The target was a DUF177 domain-containing protein from a Flavobacteriales bacterium.

Target sequence: MEEFNIKIKGVADGKHYHSFVIDDSFFNDYNNSEIKNANILASVTLEKKLDRLSLFVNLDGKVNNMLCDICAEKISLDINSKNRIQIHDDENNFQNKDEEVLCINPSEKEINIKHLLFEFVNLALPTKRQHKINADGTSNCNQEMLDLISKYTNPTKNMSDPRWDKLKTIK

Starting sequence of the 63-residue minibinder: NEKKLRKLFFHLFFRFFFQFNFLSEKIKRISKRRKRRLSKKQFKKVREFLRSAIEFFEFFKKR

Every structure described here was computed, and every reported effect rests on a prediction of the interface rather than on a measurement.

The first mutant, R15→N/K41→I, seemed to hurt predicted binding relative to the starting design. It removed a positive charge from each of the binder's two helices, putting a short amide in the first and a branched hydrocarbon in the second. Neither the starting design nor the mutant could be placed on the target with confidence, so the loss could not be traced to a contact or to either mutation. The starting design remained the running best.

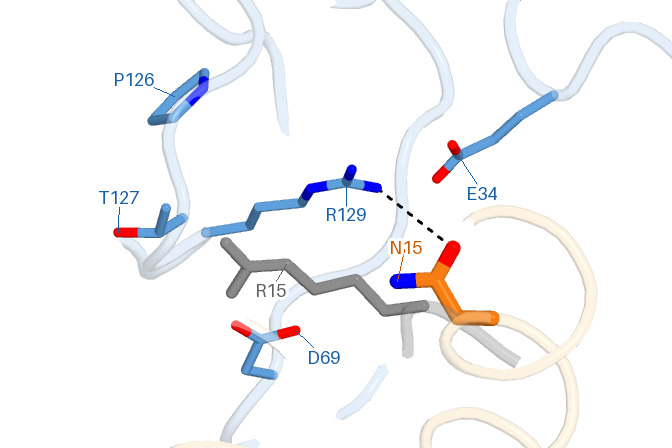
R15→N near target residues E34, D69, P126, T127 and R129, with the old side chain gray, the new one orange and the target's residues blue. Throughout, dashed lines are the polar contacts of just the one model drawn; the text follows the consensus of the predictions, so the two can differ.

After K4→T/K7→A, the modelled interface was plausibly less stable. Two long, positively charged side chains near the beginning of the binder's first helix had become short and neutral. Lost charge or lost reach might have mattered, but the binder's position was still too uncertain to say, and the pair was dropped.

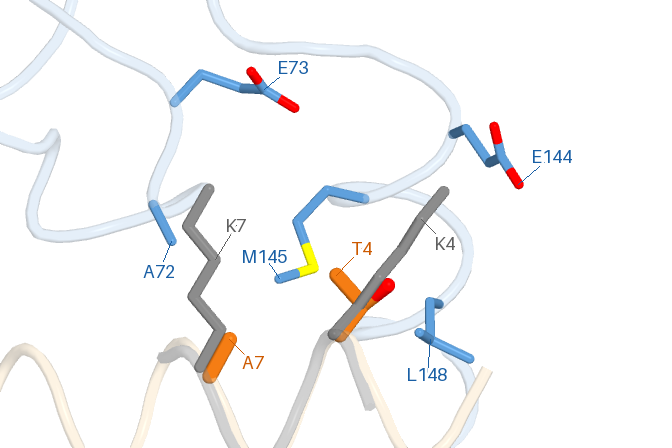
K4→T/K7→A with target residues A72, E73, E144, M145 and L148.

K40→R, in the second helix, made the binder no better or worse at engaging the target in the prediction. The exchange kept the positive charge and only spread it over a broader, flatter group. It produced no dependable binding geometry, and the lysine stayed.

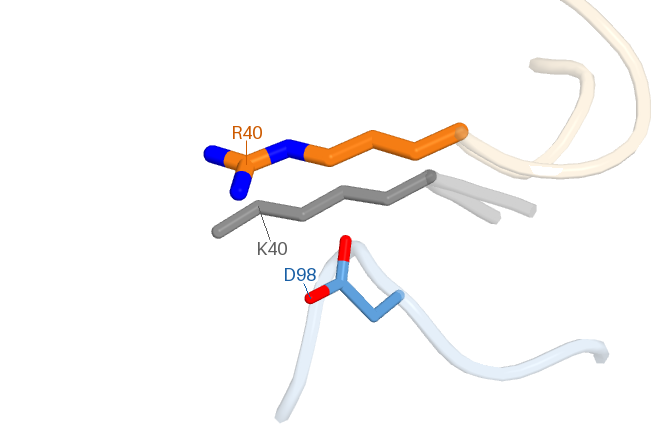
K40→R beside target residue D98.

The K35→V variant, set against the running best, was predicted to be an equivalent binder. Here a flexible, charged residue in the loop between the binder's helices gave way to a small hydrophobic one. The complex remained poorly defined, and the mutation was not kept.

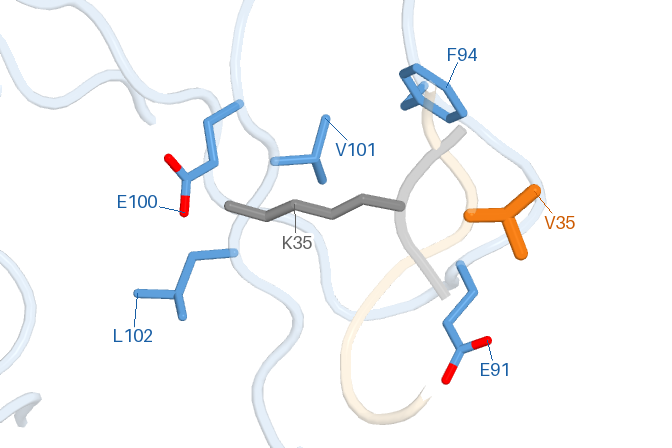
K35→V with target residues E91, F94, E100, V101 and L102.

As for R33→Y/R36→N, the binder was expected to bind about as well as before. Two more charges in the same loop were replaced, by an aromatic ring and an amide. With no reliable placement on either side of the comparison, the result said little about what these positions preferred, and both arginines were retained.

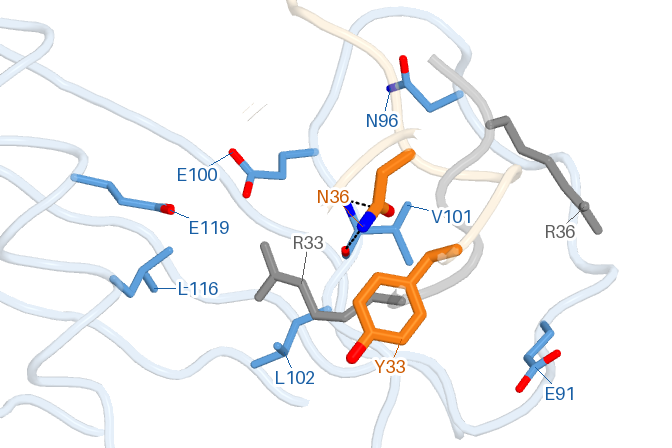
R33→Y/R36→N with target residues E91, N96, E100, V101, L102, L116 and E119.

R37→W seemed not to matter for predicted binding. Tryptophan offers a large surface for burial, but adding one to this loop did not settle the binder on any particular site. The starting design was still the running best.

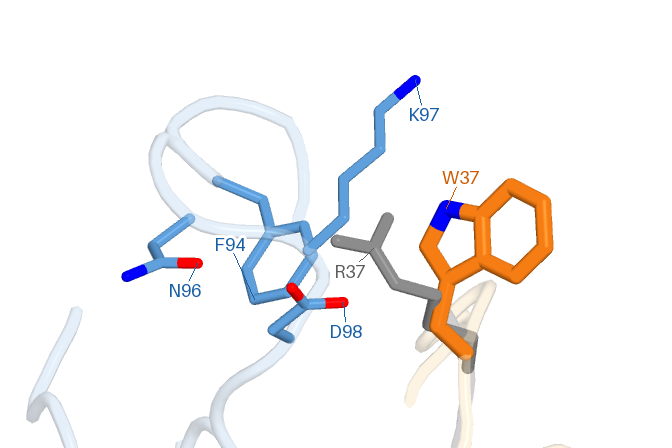
R37→W with target residues F94, N96, K97 and D98.

The computed interface after R63→L was plausibly more stable, and the binder now took up a defined position. The new leucine, at its very C-terminus, packed against Y152 in one of the target's helices. A nonpolar side chain can cover an aromatic ring without the cost of stripping water from a charge, so this contact may have helped to anchor the end of the binder. The arginine's contacts were unknown, which left that explanation an inference. This mutant became the running best.

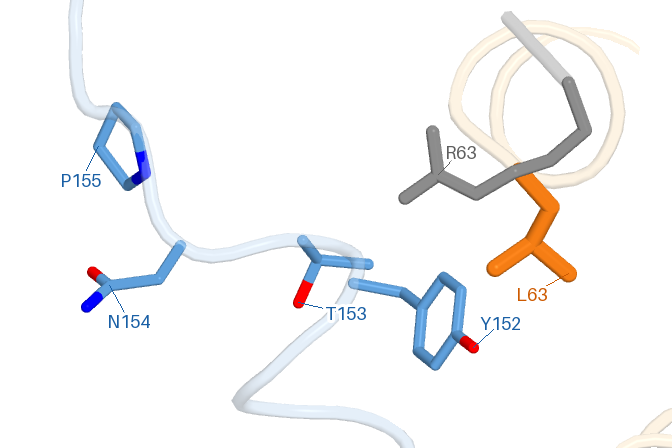
R63→L with target residues Y152, T153, N154 and P155.

K26→Y made the binder bind the target better, according to the prediction. The lysine, in the binder's first helix, had formed salt bridges with the target's E100 and E119 and had also lain against E119. The tyrosine gave up both ion pairs, kept the packing on E119 and extended it to L123, while the binder's Q42 lost its own contact with L123. Salt bridges near solvent often yield little net energy, because both partners are well hydrated when apart. A broad ring resting on the target's helix was probably worth more here, and Y26 was carried forward.

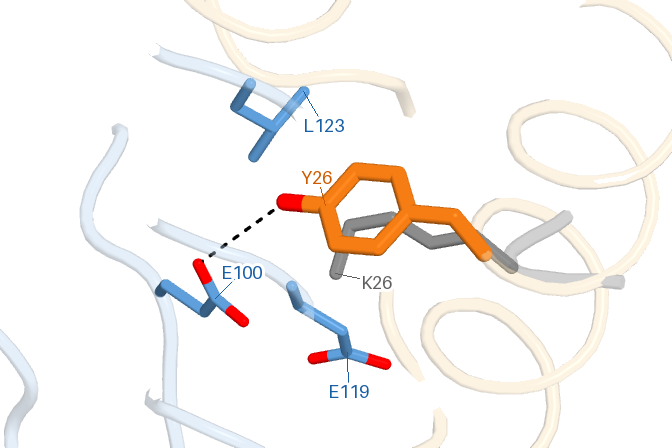
K26→Y with target residues E100, E119 and L123.

Compared with the running best, the N1→M variant was an equivalent binder in the model. The asparagine at the binder's N-terminus had packed against the target's L148, and the methionine did the same. Greater hydrophobicity brought no new partner, perhaps because a chain end is too mobile to bury a side chain well. The mutation was set aside.

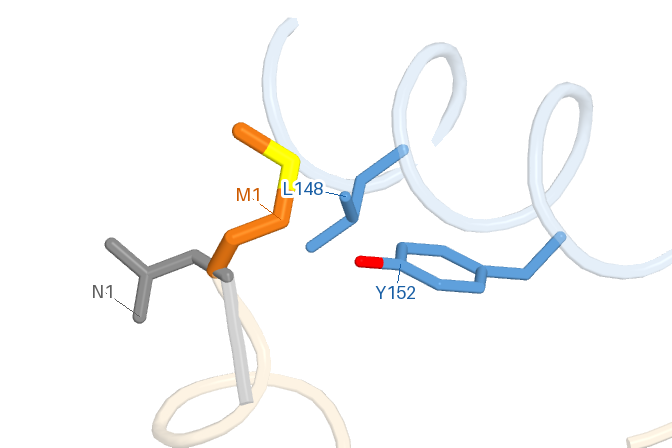
N1→M with target residues L148 and Y152.

With R15→G, the binder ended up binding worse in the prediction. From the first helix, the arginine had made a salt bridge with the target's D69, donated a hydrogen bond to the backbone of T127 and packed against R129, despite their like charges. Glycine lost all of this and merely grazed E34. A new contact between the binder's R37 and the target's K97 did not compensate.

Arginine's length and several hydrogen-bond donors apparently let it join two target loops at once, and glycine may also have weakened the helix. The earlier loss with R15→N/K41→I fitted a need for arginine here, although that mutant had not isolated the position. R15 was retained.

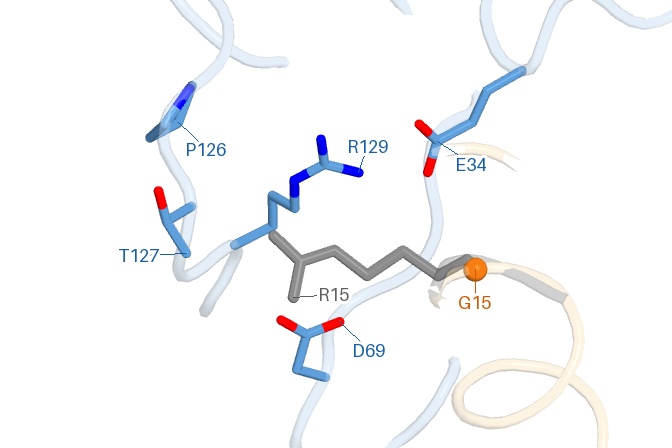
R15→G with target residues E34, D69, P126, T127 and R129.

R37→K/S39→T seemed to help predicted binding. Position 37 of the binder's loop had no lasting contact with the target as either arginine or lysine. At position 39, the serine had only brushed the target's D98, whereas the threonine packed against both D98 and E99. The binder's K40 also gained a backbone hydrogen bond to D98 and its K4 came to rest on E144, while its R29 lost a hydrogen bond to H115.

Threonine's extra methyl group and more restricted conformation may have seated the start of the second helix against this acidic target loop. The mutations arrived together, however, so the gain belonged to the pair, and both entered the running best.

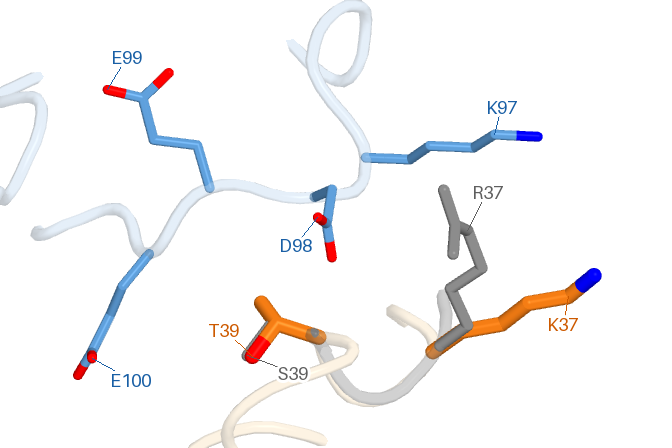
R37→K/S39→T with target residues K97, D98, E99 and E100.

Following L63→E, the interface was predicted to be less stable. The leucine had lain against the target's Y152, but the glutamate found no consistent partner, and at the other end of the binder K4 stopped packing on E144. Both charged residues tried at position 63, one positive and one negative, had now fared worse than leucine. This suggested that nonpolar contact with the tyrosine mattered more than the sign of any charge, and L63 stayed.

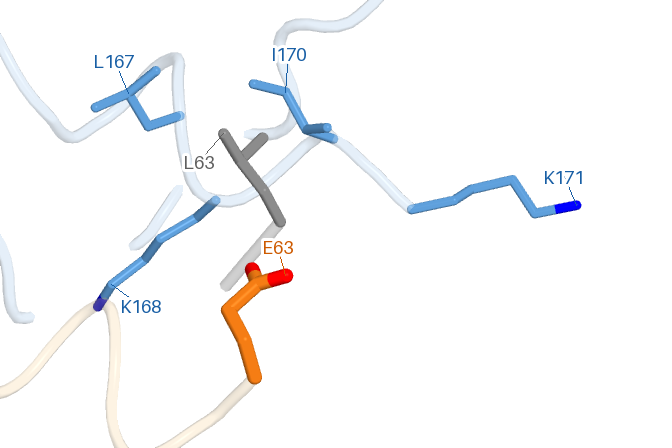
L63→E, with the old binder laid onto the new pose and target residues L167, K168, I170 and K171 drawn.

R34→F left the binder's predicted hold on the target no different. The arginine, in the binder's loop, had packed against C103 in a target strand, and the phenylalanine covered both C103 and its neighbor L102. The packing of the binder's K4 on E144 was again lost. A wider hydrophobic contact thus brought no net benefit, and the running best kept its arginine.

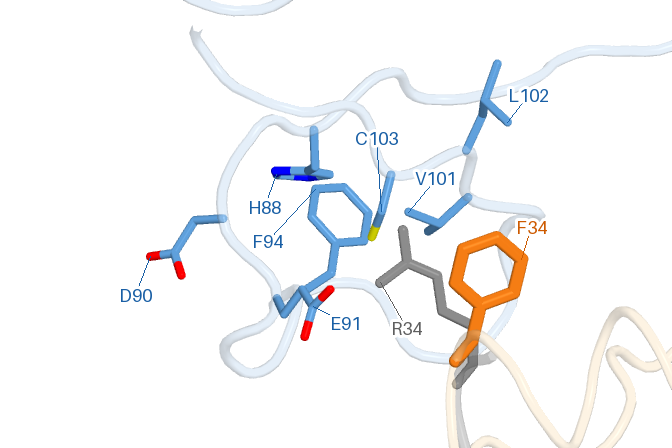
R34→F with target residues H88, D90, E91, F94, V101, L102 and C103.

The N1→M/R36→Y variant, set against the running best, was predicted to be a stronger binder. The asparagine had lightly touched the target's E144 and L148, and the arginine had packed on F94 and V101, yet neither replacement held a steady contact. Elsewhere, the binder's L8 gained packing against the target's I70, and its K4 lost packing against E144.

The contacts of the mutated residues did not explain the gain, although a small adjustment of the first helix may have contributed. N1→M alone had been neutral, which hinted at a role for R36→Y, but that comparison had been made on an earlier background. Both mutations were carried forward.

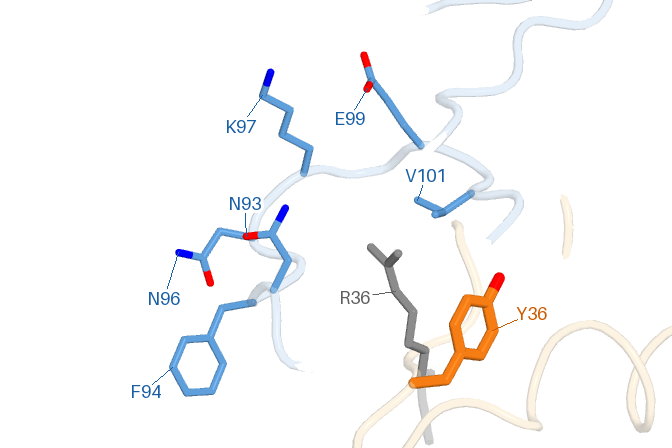
R36→Y with target residues N93, F94, N96, K97, E99 and V101.

As for K4→L/Q42→K, the binder ended up with far worse predicted binding. In the first helix, K4 had formed a salt bridge with the target's E144 and packed on M145, and the leucine touched both residues but could not pair with the charge. In the second helix, Q42 had hardly reached the target's E100, whereas the lysine formed a salt bridge with it, hydrogen-bonded to N83 and packed on L123.

These local gains came with a shift of the whole binder. Its R33 left the target's C103, its K41 lost a hydrogen bond to N83, and its F59 came away from I149. The new lysine may have competed with K41 for N83, or losing K4 may have loosened the first helix. The two effects could not be separated, and neither mutation was kept.

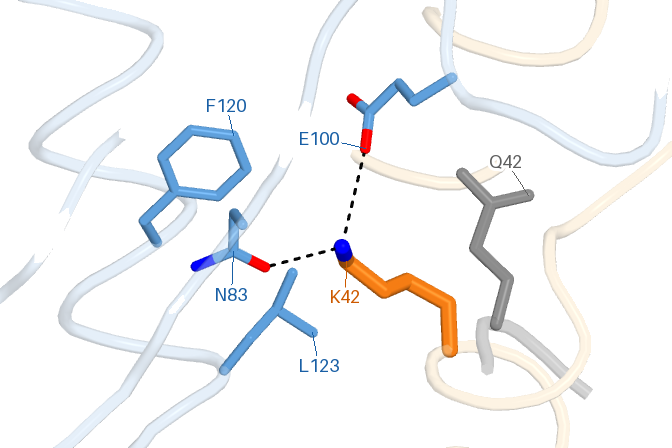
Q42→K with target residues N83, E100, F120 and L123.

E2→S/L5→M, both in the first helix, appeared to make no difference to predicted binding. The glutamate had no regular contact with the target, and the serine just reached L148. The leucine had packed on L148 and Y152, and the longer methionine added M145. The binder's K4 also regained packing on E144 and its K7 formed a salt bridge with E73, but its F59 lost I149. The gains and the loss may have offset each other, and the running best was unchanged.

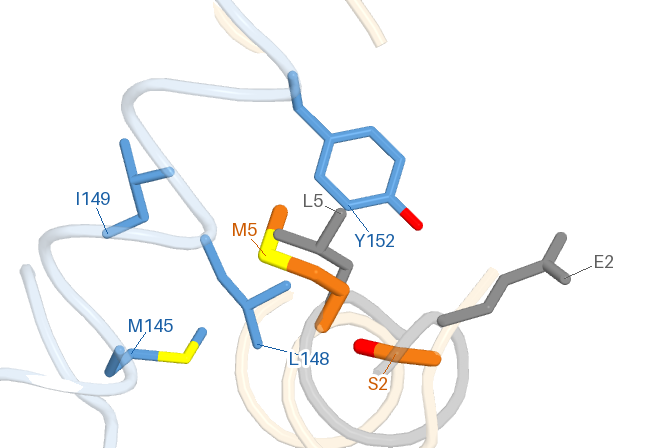
E2→S/L5→M with target residues M145, L148, I149 and Y152.

The modelled interface after R33→W/T39→S was plausibly less stable. Both loop positions of the binder lost contact. The arginine had packed against the target's C103, which the bulkier, stiffer tryptophan scarcely touched. The threonine had packed against D98 and E99, while the serine only skimmed K97 and D98. Threonine had now been on the favored side of two comparisons, consistent with a useful methyl group, though each time a second mutation had accompanied the exchange. The pair was discarded.

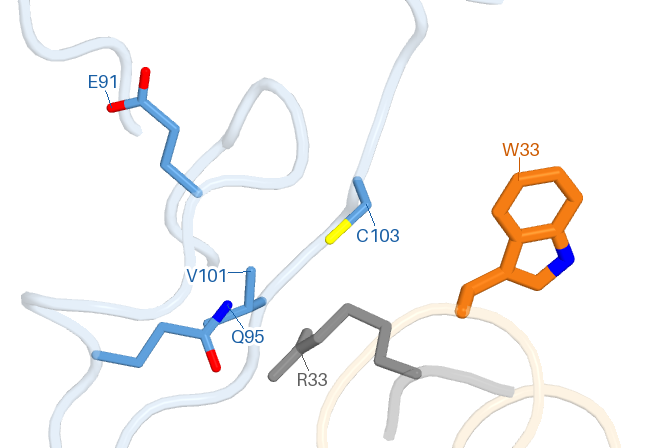
R33→W with target residues E91, Q95, V101 and C103.

E2→S on its own was predicted to make the binder bind no differently. As before, a glutamate with no steady partner became a serine at the fringe of the target's L148. This suggested that position 2 contributed little, and that L5→M had also been close to neutral in the earlier pair. The mutation was not adopted.

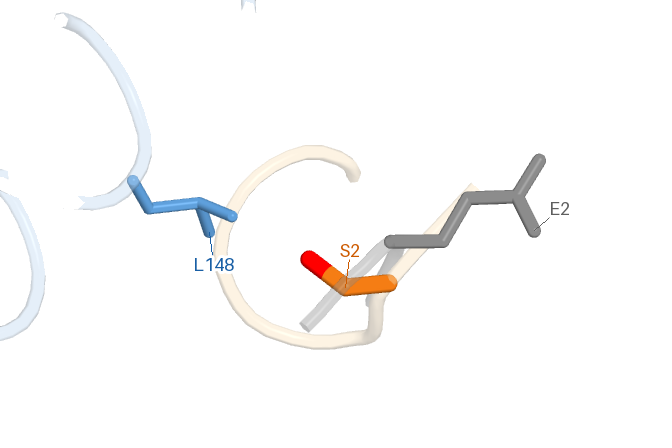
E2→S beside target residue L148.

The best design overall was therefore the one reached with N1→M/R36→Y, carrying N1→M/K26→Y/R36→Y/R37→K/S39→T/R63→L in all. It was predicted to bind far better than the starting design, and its interface was modelled with confidence.

Final sequence: MEKKLRKLFFHLFFRFFFQFNFLSEYIKRISKRRKYKLTKKQFKKVREFLRSAIEFFEFFKKL

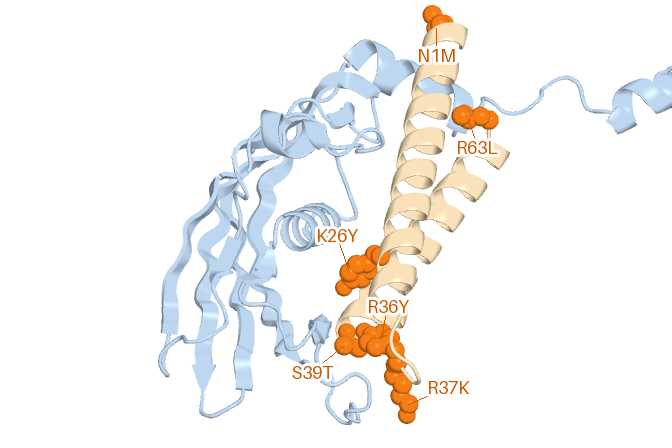
The whole final complex, with the target pale blue, the binder pale orange and the side chains that differ from the start shown as orange spheres.

Taken together, the predictions favored nonpolar side chains against the target helix running from M145 to T153. The binder's L5 lay on L148 and Y152, L8 on M145 and the nearby I70 and A72, F59 on I149 and T153, and L63 on Y152. Leucine was preferred to either charge at position 63, while methionine appeared tolerable at position 5. The target helix spanning F118 to L123 was covered by the binder's aromatic F22 and Y26. Tyrosine outperformed a salt-bridging lysine at position 26, and in the final model it also hydrogen-bonded to the target's E100.

Among polar contacts, the predictions most clearly favored an arginine at binder position 15, reaching the target's D69 and the backbone of T127. The final model also paired the binder's K4 with E144, H11 with D69 and the backbone of L67 and C68, R29 with E100 and E119, K41 with N83, K45 with the backbone of L123 and L125, and E48 with T127. None of these was mutated alone, so their individual worth remained uncertain. Threonine at position 39 was tentatively favored against the target's D98 and E99.

The predictions argued against stripping the side chain from position 15, placing a charge at position 63, or making the combined changes K4→L/Q42→K and R33→W/T39→S. Extra hydrophobic bulk at positions 1 and 34 earned nothing by itself. What they favored was nonpolar cover on the target's two helical patches, with the surrounding polar contacts and the overall placement of the binder left intact.